Designing an antibody against a LuxR-type regulator

How does an antibody grip a surface where greasy side chains, exposed backbone and charges of both signs lie side by side? That is the problem posed by this site on a LuxR C-terminal-related transcriptional regulator from Bacillota. A short loop carrying phenylalanine, isoleucine and serine runs between charged helices, and a binder must cover its nonpolar parts while supplying partners for the polar groups it takes out of water.

The target sequence is: MHLTDSKEGDHLNDSKNFHQQSVLTKREREVFTILLQDKTTKEIAEELFISEKTVRNHISNVIQKLGVKGRAQAVIELVRMGELSL

The starting antibody Fv, with heavy and light chains, is: VH: QVQLQQSGPRLVRPSQTLSLTCAISGDSVSNDDAHWSWIRQSPSRGLEWLGRTYYDSRWLDDYAVSVKSRITVNPDTSRNQFTLQLNSVTPEDTALYYCARVWDGGTRPVYGFDYWGQGTLVTVSS VL: QSALTQPASVSGSPGQSITISCTGTSSDISLIIFFSWYQQHPDKAPKVLLYEVNERASGVSSRFSGSKSGNTASLTISGLQAEDQADYHCSSTYRGVGIVFGGGTKLTVL

This is the structural model for those sequences.
Amino acid sequence: MHLTDSKEGDHLNDSKNFHQQSVLTKREREVFTILLQDKTTKEIAEELFISEKTVRNHISNVIQKLGVKGRAQAVIELVRMGELSL
Amino acid sequence: QVQLQQSGPRLVRPSQTLSLTCAISGDSVSNDDAHWSWIRQSPSRGLEWLGRTYYDSRWLDDYAVSVKSRITVNPDTSRNQFTLQLNSVTPEDTALYYCARVWDGGTRPVYGFDYWGQGTLVTVSS
Amino acid sequence: QSALTQPASVSGSPGQSITISCTGTSSDISLIIFFSWYQQHPDKAPKVLLYEVNERASGVSSRFSGSKSGNTASLTISGLQAEDQADYHCSSTYRGVGIVFGGGTKLTVL
């Protein structure tokens, strides 16, 4: 699966397949995992060897996907969902 | 549709500066979704990433530790190209040099080099 | 001092499947993020096959697949064909260091 294992109008008929398709892309997970280490966008960009713009885009996309107001709320929600762990 | 066309001299004397140019078509050197790199290849060391330049609100660069004291990679927005300068070359700098693009933009990052120039074999010899 | 280790050569017969490994050092497991794979025929520039471990580049046959387990990435070529004879390079990004390549693997199709 490219871009995110399932994009094609997926409807997940039951919960047993939901664990195969995270709300986070591979890159989004890396960004938020580092964000939990209290790192700045600049530090994240340096660690992942990408631009700060791209880091911000990943954070923004996750915020939008979750329907929350900001990155702090996104982190809380991802932890509640079991996508991140402290 | 992106194409990278390299140019530059193929013979450089020791202690001189190696200079190569990579002209871009189908993309812009200032595209802030892309990074522009130089990579070289030799039988003894294989493929070796040397450095990159990219635009992210300003021009930024990163260089491999092995060449950091001698390398500069510069963009040229007016000609839509970027250059490699490697100072104080020795015969160990003899290699096949490539320019290449990394796509780093948006939600579709690529951590590989998706477009490469044709390669320039540079010999450093008296 | 290569941070990514590949076998120097592998061989296979037409129709077989082969796997090429690319292993980072265990002490740097947290620094290895994603792997990419390149195919290089003689006298040609490398061509990207896979990025982000298992995402095929445009136009790349589904015979090429990738996986990762810990600090080891694997490129699998199924249904081996004569034109698959080439050098294969892995690459990864080490956090805070930059981009590194493996030493390359020469695939011979017998």

Every structure and binding change here is a computed prediction, not a laboratory observation. Residues are numbered sequentially along each chain, and those called heavy or light belong to the antibody.

At the start, heavy Trp49, Arg52 and Asp62 and light Thr93 and Ile99 surround target Phe49. Heavy Asp32 and Asp33 pair with target Lys53, while the light chain reaches target Lys26, Arg27 and Glu30. Each round edits the baseline, the best design so far, and is judged against it.

1. What is the binding consequence of heavy Val102→Arg/heavy Val110→Met/light Ser30→Arg? Binding is predicted to improve, and this becomes the baseline. Neither CDR-H3 valine has a steady target contact, whereas heavy Arg102 hydrogen-bonds to the backbone of target Phe49 and heavy Met110 rests against target Leu3. Light position 30 has no steady partner before or after. The pose shifts, adding hydrogen bonds from heavy His35 to target Ser51 and from heavy Tyr111 to target His58, at the cost of light-chain contacts with target Glu30 and Lys26. Arginine suits an exposed backbone carbonyl, but its share of the gain cannot be isolated.

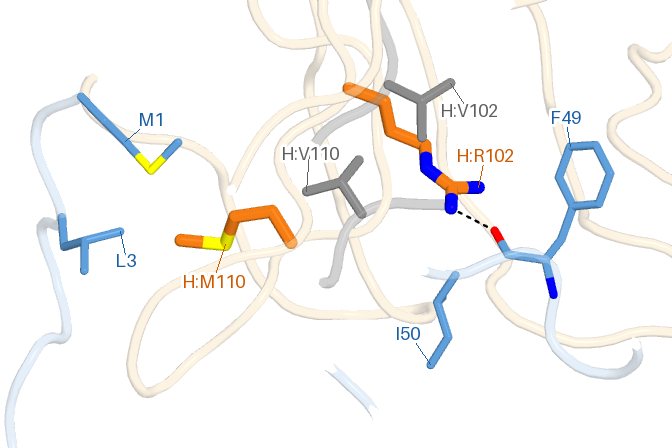
Heavy Val102→Arg/heavy Val110→Met near target Leu3, Phe49 and Ile50, with old side chains gray, new ones orange and target residues blue. Throughout, dashed lines are the polar contacts of just the one model drawn; only those that persist from model to model count as bonds in the text.

2. Is heavy Tyr54→Arg/heavy Asp56→Thr worth pursuing? No, it is predicted to bind far worse, and the baseline stays. In CDR-H2, heavy Tyr54 and Asp56 both lie against target Ser51, and the aspartate hydrogen-bonds to the backbone of target Glu52 and Lys53. A carboxylate is a natural partner for the free amide groups at the start of a helix. The variant has no reliable pose, but threonine may serve those groups poorly, and arginine may be unwelcome near target Lys53.

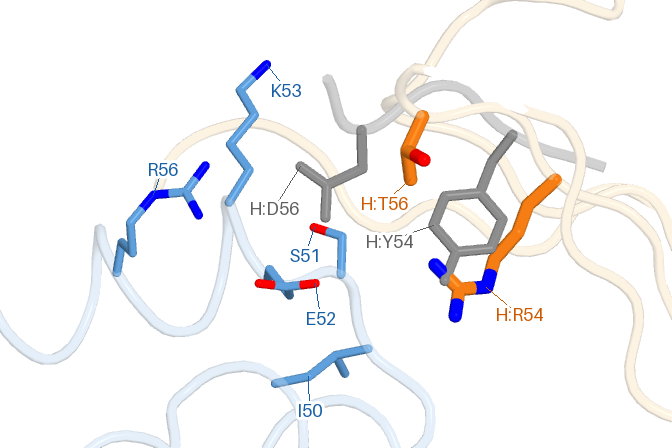
Heavy Tyr54→Arg/heavy Asp56→Thr beside target Ser51, Glu52 and Lys53.

3. Does heavy Arg102→Trp/heavy Met110→Arg/heavy Tyr111→Asp push affinity up or down? Neither way, the prediction suggests, so the baseline is kept. Heavy Trp102 loses the bond to target Phe49. Heavy Asp111 only grazes target Arg27, where tyrosine lies against target Arg27 and Ile50 and bonds to His58. In the shifted pose, heavy Arg110 gives up target Leu3 but bonds through its backbone to target Arg27, and light Phe34 moves from target Leu48 to Lys26. The new contacts may offset the losses, so neither heavy Arg102 nor Tyr111 appears indispensable.

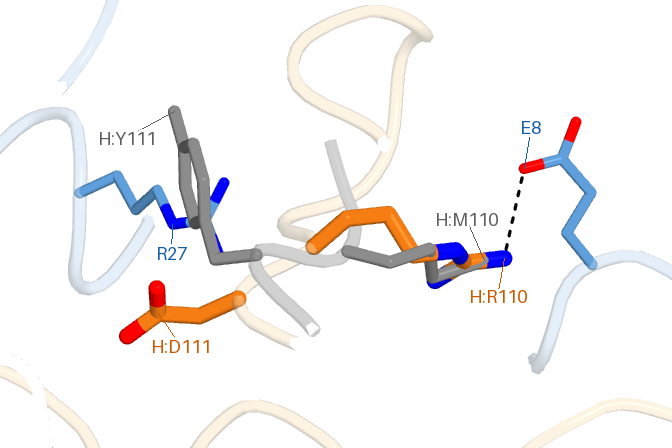
Heavy Met110→Arg/heavy Tyr111→Asp near target Glu8 and Arg27, with the old binder laid onto the new pose.

4. Would one expect heavy Tyr111→Phe/light Glu52→Arg/light Gly98→Leu to bind less well than the baseline? Yes, far weaker binding is expected, and the edits are dropped. Phenylalanine lacks the hydroxyl that heavy Tyr111 offers target His58. Light Glu52 forms a salt bridge with target Arg27, so arginine there could turn attraction into repulsion. Light Gly98 brushes target Phe49 and may have no room to grow. With no dependable pose, these explanations cannot be told apart.

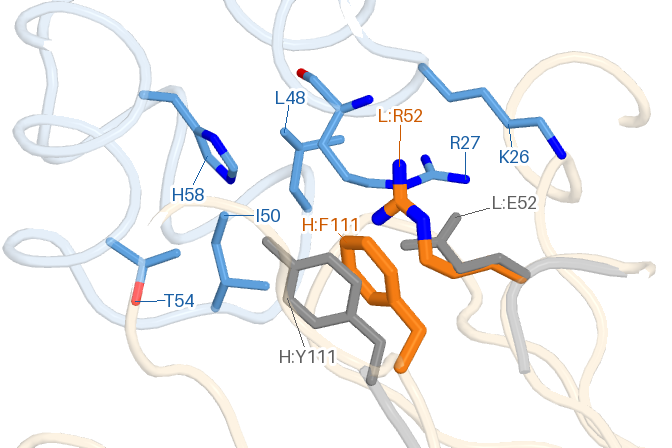
Heavy Tyr111→Phe/light Glu52→Arg laid onto the earlier pose, near target Lys26, Arg27, Ile50 and His58.

5. What does heavy Asp104→Asn/heavy Pro109→Ile do to binding? Predicted binding falls sharply, and the baseline stands. Heavy Asp104 sits against target Ile50 and hydrogen-bonds with target Ser51 and Thr54, while heavy Pro109 leans on target His58. Asparagine keeps the shape of aspartate but removes its charge, and isoleucine releases the backbone constraint of proline. Either could unsettle CDR-H3, though the variant cannot be placed with confidence.

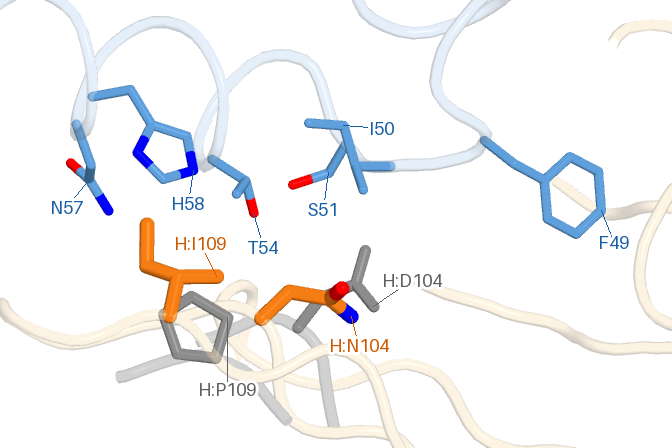
Heavy Asp104→Asn/heavy Pro109→Ile with target Ile50, Ser51, Thr54 and His58.

6. Is there a case for heavy Arg102→Ser/heavy Met110→Tyr/light Glu55→Gln? No, modelled binding is far worse, and nothing is kept. The heavy edits give up contacts with target Phe49 and Leu3, and light position 55 has no steady partner either way. As the pose shifts, heavy His35 lets go of target Ile50 and Ser51, and heavy Tyr111 of target His58. Round 3 also replaces heavy Arg102 and Met110, but here no new contacts appear, which may explain the difference.

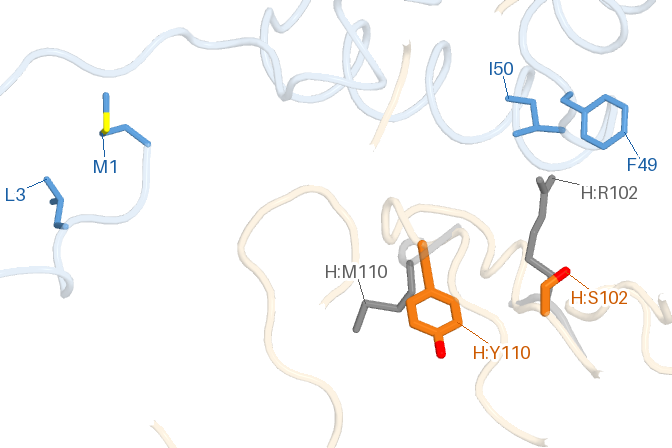
Heavy Arg102→Ser/heavy Met110→Tyr near target Leu3, Phe49 and Ile50.

7. Which way does heavy Asp56→Gly/light Thr93→Ser move affinity? Far down, by prediction, leaving the baseline in place. Glycine removes the side chain that bonds to the backbone of target Glu52 and Lys53, and serine removes a methyl group from a CDR-L3 residue touching target Phe49. No trustworthy pose emerges, but the pair plausibly loosens the hold on both ends of the target loop.

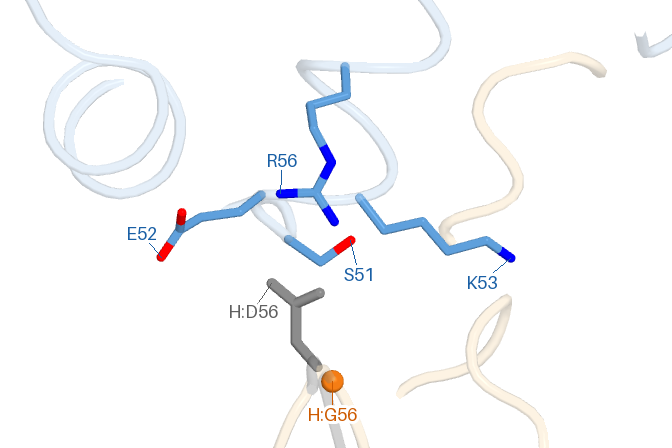
Heavy Asp56→Gly beside target Ser51, Glu52 and Lys53.

8. Should we anticipate weaker binding from heavy Asp104→Trp/light Glu52→Gln/light Arg95→Tyr? Yes, much weaker binding is predicted, so the edits are set aside. In the baseline, light Glu52 pairs with target Arg27 and light Arg95 with target Glu30, and neutral replacements cannot keep those salt bridges. Tryptophan also puts a large ring where heavy Asp104 fits against target Ile50 and Ser51. Crowding and lost charge pairing are both plausible, although the pose is unresolved.

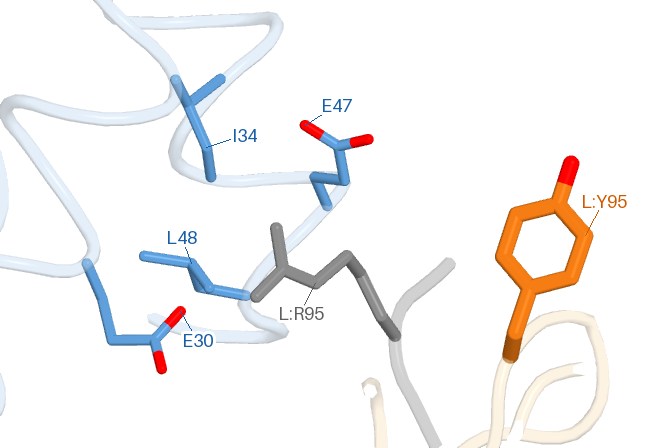
Light Arg95→Tyr laid onto the earlier pose, near target Glu30, Ile34 and Glu47.

9. How does binding respond to heavy Tyr54→Arg/light Ile33→Val? It is predicted to drop steeply, and the baseline is unchanged. Heavy position 54 loses the ring that covers target Ser51, and light position 33, in CDR-L1, is shortened where it meets target Leu48. The variant finds no convincing pose. Sharing the arginine with round 2 casts suspicion on that edit, though it is never tested alone.

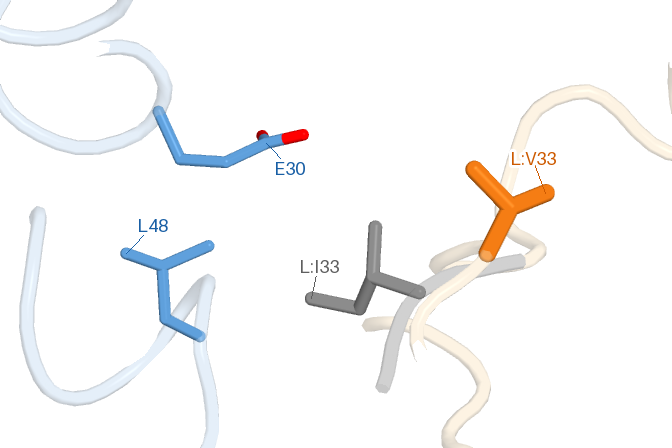
Light Ile33→Val laid onto the earlier pose, near target Glu30 and Leu48.

10. Does heavy Asp56→Asn/light Phe34→Pro deserve to be carried forward? No, computed binding is far worse. Asparagine probably accepts hydrogen bonds from the backbone of target Glu52 and Lys53 less strongly than aspartate does. Proline removes the ring that light Phe34 sets against target Leu48 and may bend CDR-L1. Without a reliable pose, the loss cannot be pinned on either.

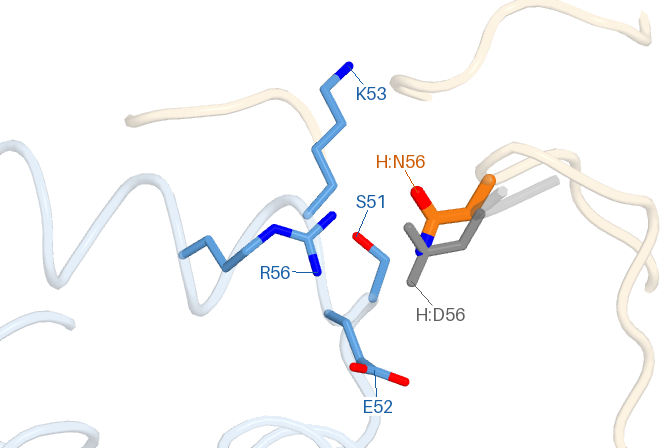
Heavy Asp56→Asn with target Ser51, Glu52, Lys53 and Arg56.

11. Does affinity rise or fall with heavy Asp104→Asn/heavy Tyr111→Asp? Predicted affinity falls a long way, and the baseline holds. Heavy Asn104 keeps its backbone bond to target Thr54 but loses target Ile50 and Ser51, and heavy Asp111 has no lasting contact. The pose shifts, restoring the salt bridge between light Glu55 and target Lys26 while parting light Phe34 from target Leu48. Because heavy Asp111 is tolerated in round 3, the asparagine is the likelier cause, though the accompanying edits differ.

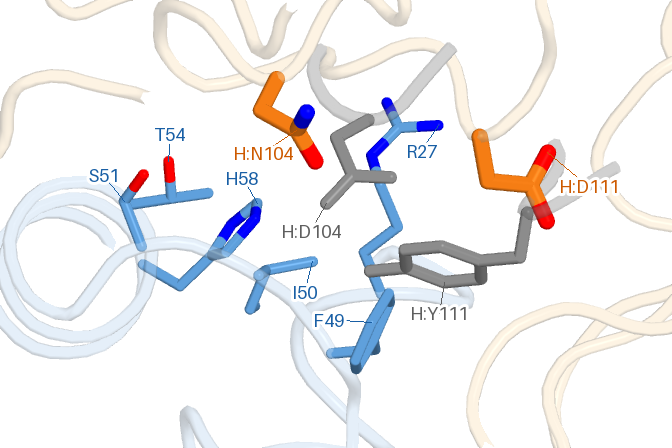
Heavy Asp104→Asn/heavy Tyr111→Asp near target Arg27, Ile50, Ser51 and Thr54.

12. Would light Ser58→Tyr/light Gly98→Trp be expected to weaken binding? Yes, a large loss is predicted, and neither edit is kept. Light Ser58, in CDR-L2, has no steady target contact, and light Gly98 only skims target Phe49. With the new pose uncertain, contacts explain little. One possibility is that CDR-L3 needs the small size or backbone freedom of glycine.

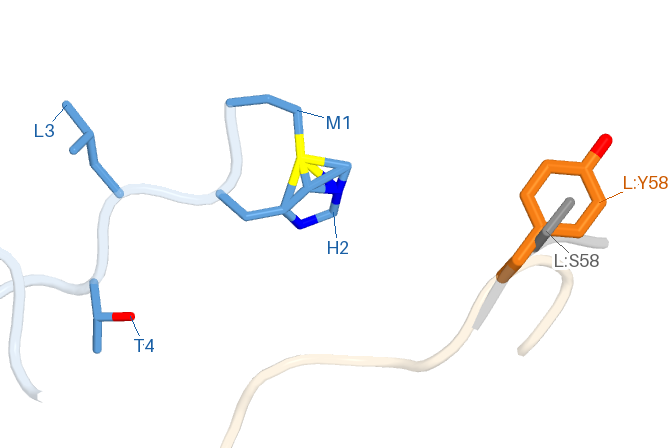
Light Ser58→Tyr near target Met1, His2, Leu3 and Thr4.

13. What follows for binding from light Asn54→Tyr/light Arg95→Lys/light Gly96→Glu? Modelled binding is greatly reduced, so the baseline remains. Tyrosine may not reproduce the hydrogen bond from light Asn54 to target Lys26. Lysine keeps the charge that light Arg95 presents to target Glu30, but changes its reach. Light Glu96 would add an acid beside target Glu46 and Glu47, inviting repulsion. No firm pose is available to check these inferences.

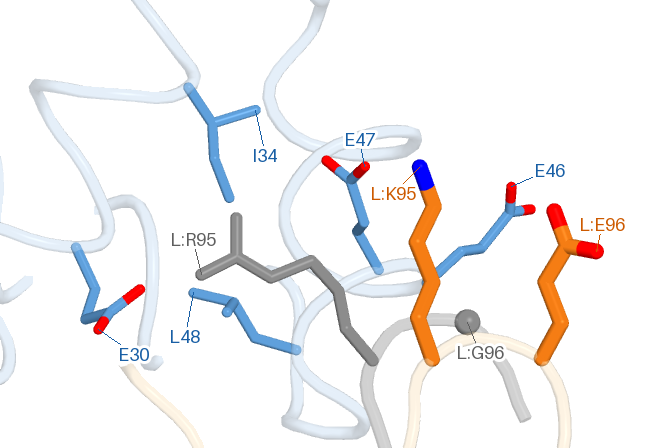
Light Arg95→Lys/light Gly96→Glu laid onto the earlier pose, near target Glu30, Glu46 and Glu47.

14. Is heavy Met110→Val/light Thr93→Val worth pursuing? Yes, it is predicted to bind better, and it becomes the baseline. Heavy position 110 returns to its starting valine and releases target Leu3. Light Thr93 lies against target Phe49, whereas valine only lightly touches target Leu48 and Phe49. The contacts do not explain the gain, although exchanging a hydroxyl for a methyl may suit these nonpolar neighbours.

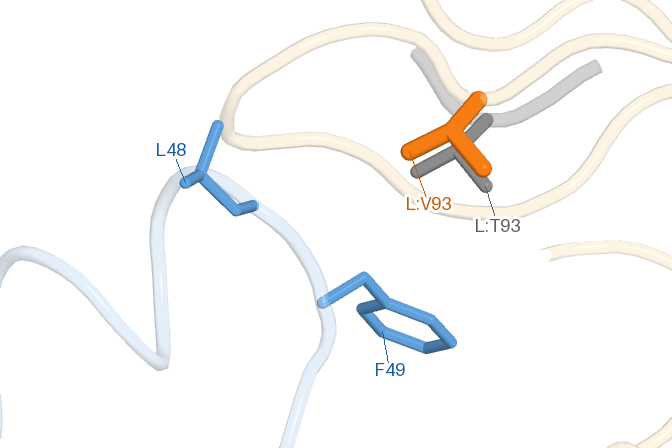
Light Thr93→Val beside target Leu48 and Phe49.

15. Does heavy Pro109→Ala/heavy Tyr111→Glu/light Gly98→Ile send affinity up or down? Far down in the prediction, and the edits are discarded. In this baseline, heavy Pro109 nestles among target Arg27, Thr54 and His58, and heavy Tyr111 covers target Arg27 and Ile50. Alanine and glutamate offer less nonpolar surface. The variant has no credible pose, as in the other rounds that enlarge light Gly98 beside target Phe49, so crowding may contribute.

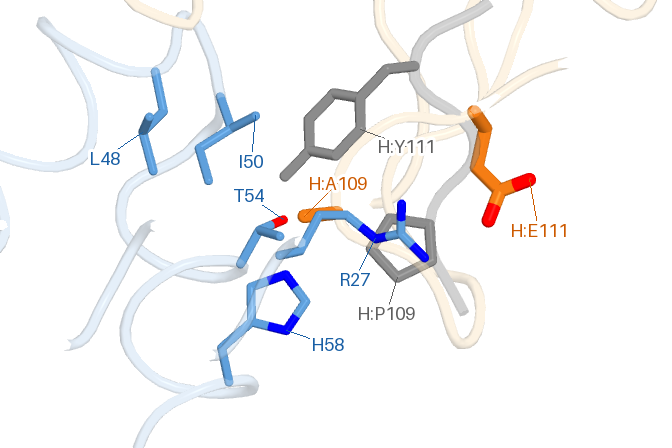
Heavy Pro109→Ala/heavy Tyr111→Glu laid onto the earlier pose, near target Arg27, Ile50, Thr54 and His58.

16. Would one anticipate poorer binding from heavy Tyr54→Phe/light Ile33→Arg/light Gly96→Asn? Yes, far poorer binding is predicted, and the baseline stays. Light Arg33 turns glancing contacts into salt bridges with target Glu30 and Glu47, and heavy Asp56 gains a bond to target Lys53. In the shifted pose, however, heavy Phe54 hardly reaches target Ser51, light Asn96 loses glycine's backbone bond to target Glu47, and heavy Pro109 loses its bond to target Arg27 and its contact with His58. Salt bridges must pay for shedding water, and these apparently do not outweigh the lost fit.

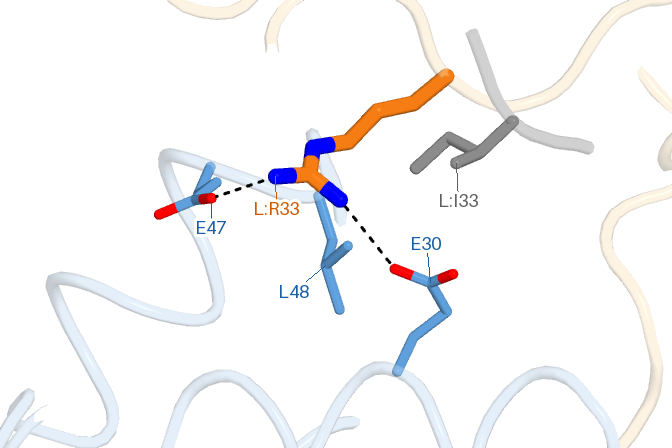
Light Ile33→Arg with target Glu30, Glu47 and Leu48.

17. What is the effect on binding of heavy Asp104→Met/heavy Arg108→Gln? A large reduction is computed, and both edits are dropped. Glutamine removes a positive charge close to target Arg27 and just brushes target Thr25. Methionine keeps the contact with target Ile50 and the backbone bond to target Thr54, but loses the aspartate's side-chain bonds to target Ser51 and Thr54. That loss is the likely cause, and a new bond from heavy Asp56 to target Lys53 does not make up for it.

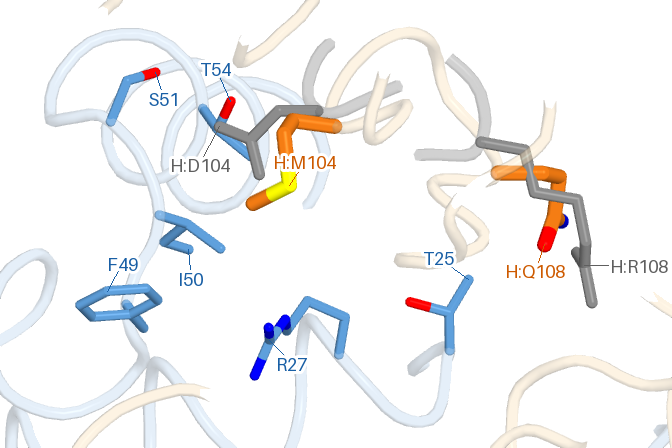
Heavy Asp104→Met/heavy Arg108→Gln near target Thr25, Arg27, Ser51 and Thr54.

18. Is there a case for heavy Gly106→Ile/light Ile33→Ser/light Arg95→Pro? Yes, better binding is predicted, and all three edits enter the baseline. Heavy Ile106 reaches target Asn57 and His58, where glycine makes no steady contact. Light Ser33 settles against target Lys26 and Glu30, while light Pro95 stays on target Glu47 but gives up the salt bridge to Glu30. Heavy Asp56 and Asp104 gain contact with target Lys53 and Thr54 respectively, and like-charge encounters with target Arg27, Lys42 and Glu52 disappear. Closer fit and less repulsion may together account for the gain.

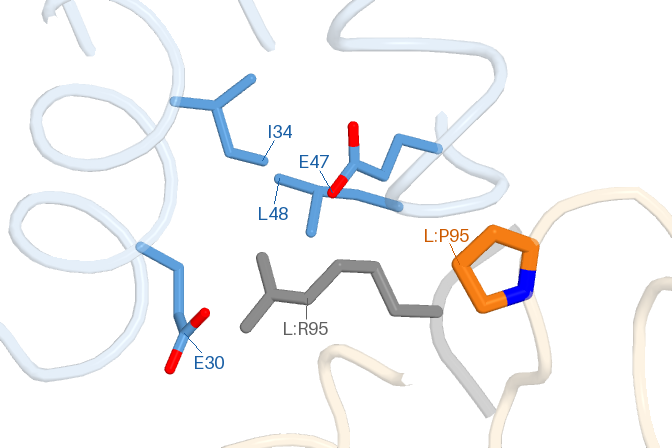
Light Arg95→Pro near target Glu30, Ile34, Glu47 and Leu48.

The design from round 18 is the best overall, with a confidently modelled interface and far better predicted binding than the start. It carries heavy Val102→Arg/heavy Gly106→Ile/light Ser30→Arg/light Ile33→Ser/light Thr93→Val/light Arg95→Pro. Light Arg30, at first without a partner, now forms a salt bridge with target Glu47.

Its sequence is: VH: QVQLQQSGPRLVRPSQTLSLTCAISGDSVSNDDAHWSWIRQSPSRGLEWLGRTYYDSRWLDDYAVSVKSRITVNPDTSRNQFTLQLNSVTPEDTALYYCARRWDGITRPVYGFDYWGQGTLVTVSS VL: QSALTQPASVSGSPGQSITISCTGTSSDIRLISFFSWYQQHPDKAPKVLLYEVNERASGVSSRFSGSKSGNTASLTISGLQAEDQADYHCSSVYPGVGIVFGGGTKLTVL

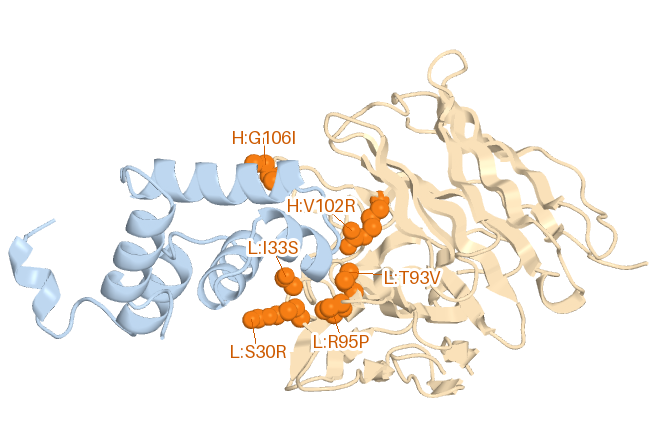
The whole final complex, with the target pale blue, the binder pale orange and side chains that differ from the start as orange spheres.

What, then, does this target want? The predictions favor short carboxylates at heavy positions 56 and 104, hydrogen-bonding along target Ser51 to Thr54, with tyrosine at heavy position 54 alongside. Every variant that replaces one of these fares far worse, though always in company with other edits. They also favor a largely nonpolar enclosure for target Phe49, including heavy Trp49 and light Val93 and Ile99, with heavy Arg52 and the replaceable Arg102 bonding to its backbone.

Around that core, the favored design matches charges: heavy Asp32 and Asp33 face target Lys53, light Glu52 and Glu55 face target Arg27 and Lys26, and light Arg30 faces target Glu47. It also combines a nonpolar side chain at heavy position 106 with compact ones at light positions 33 and 95. The predictions argue against enlarging light Gly96 or Gly98, removing the acid at light position 52, or trading close fit and backbone hydrogen bonds for extra salt bridges.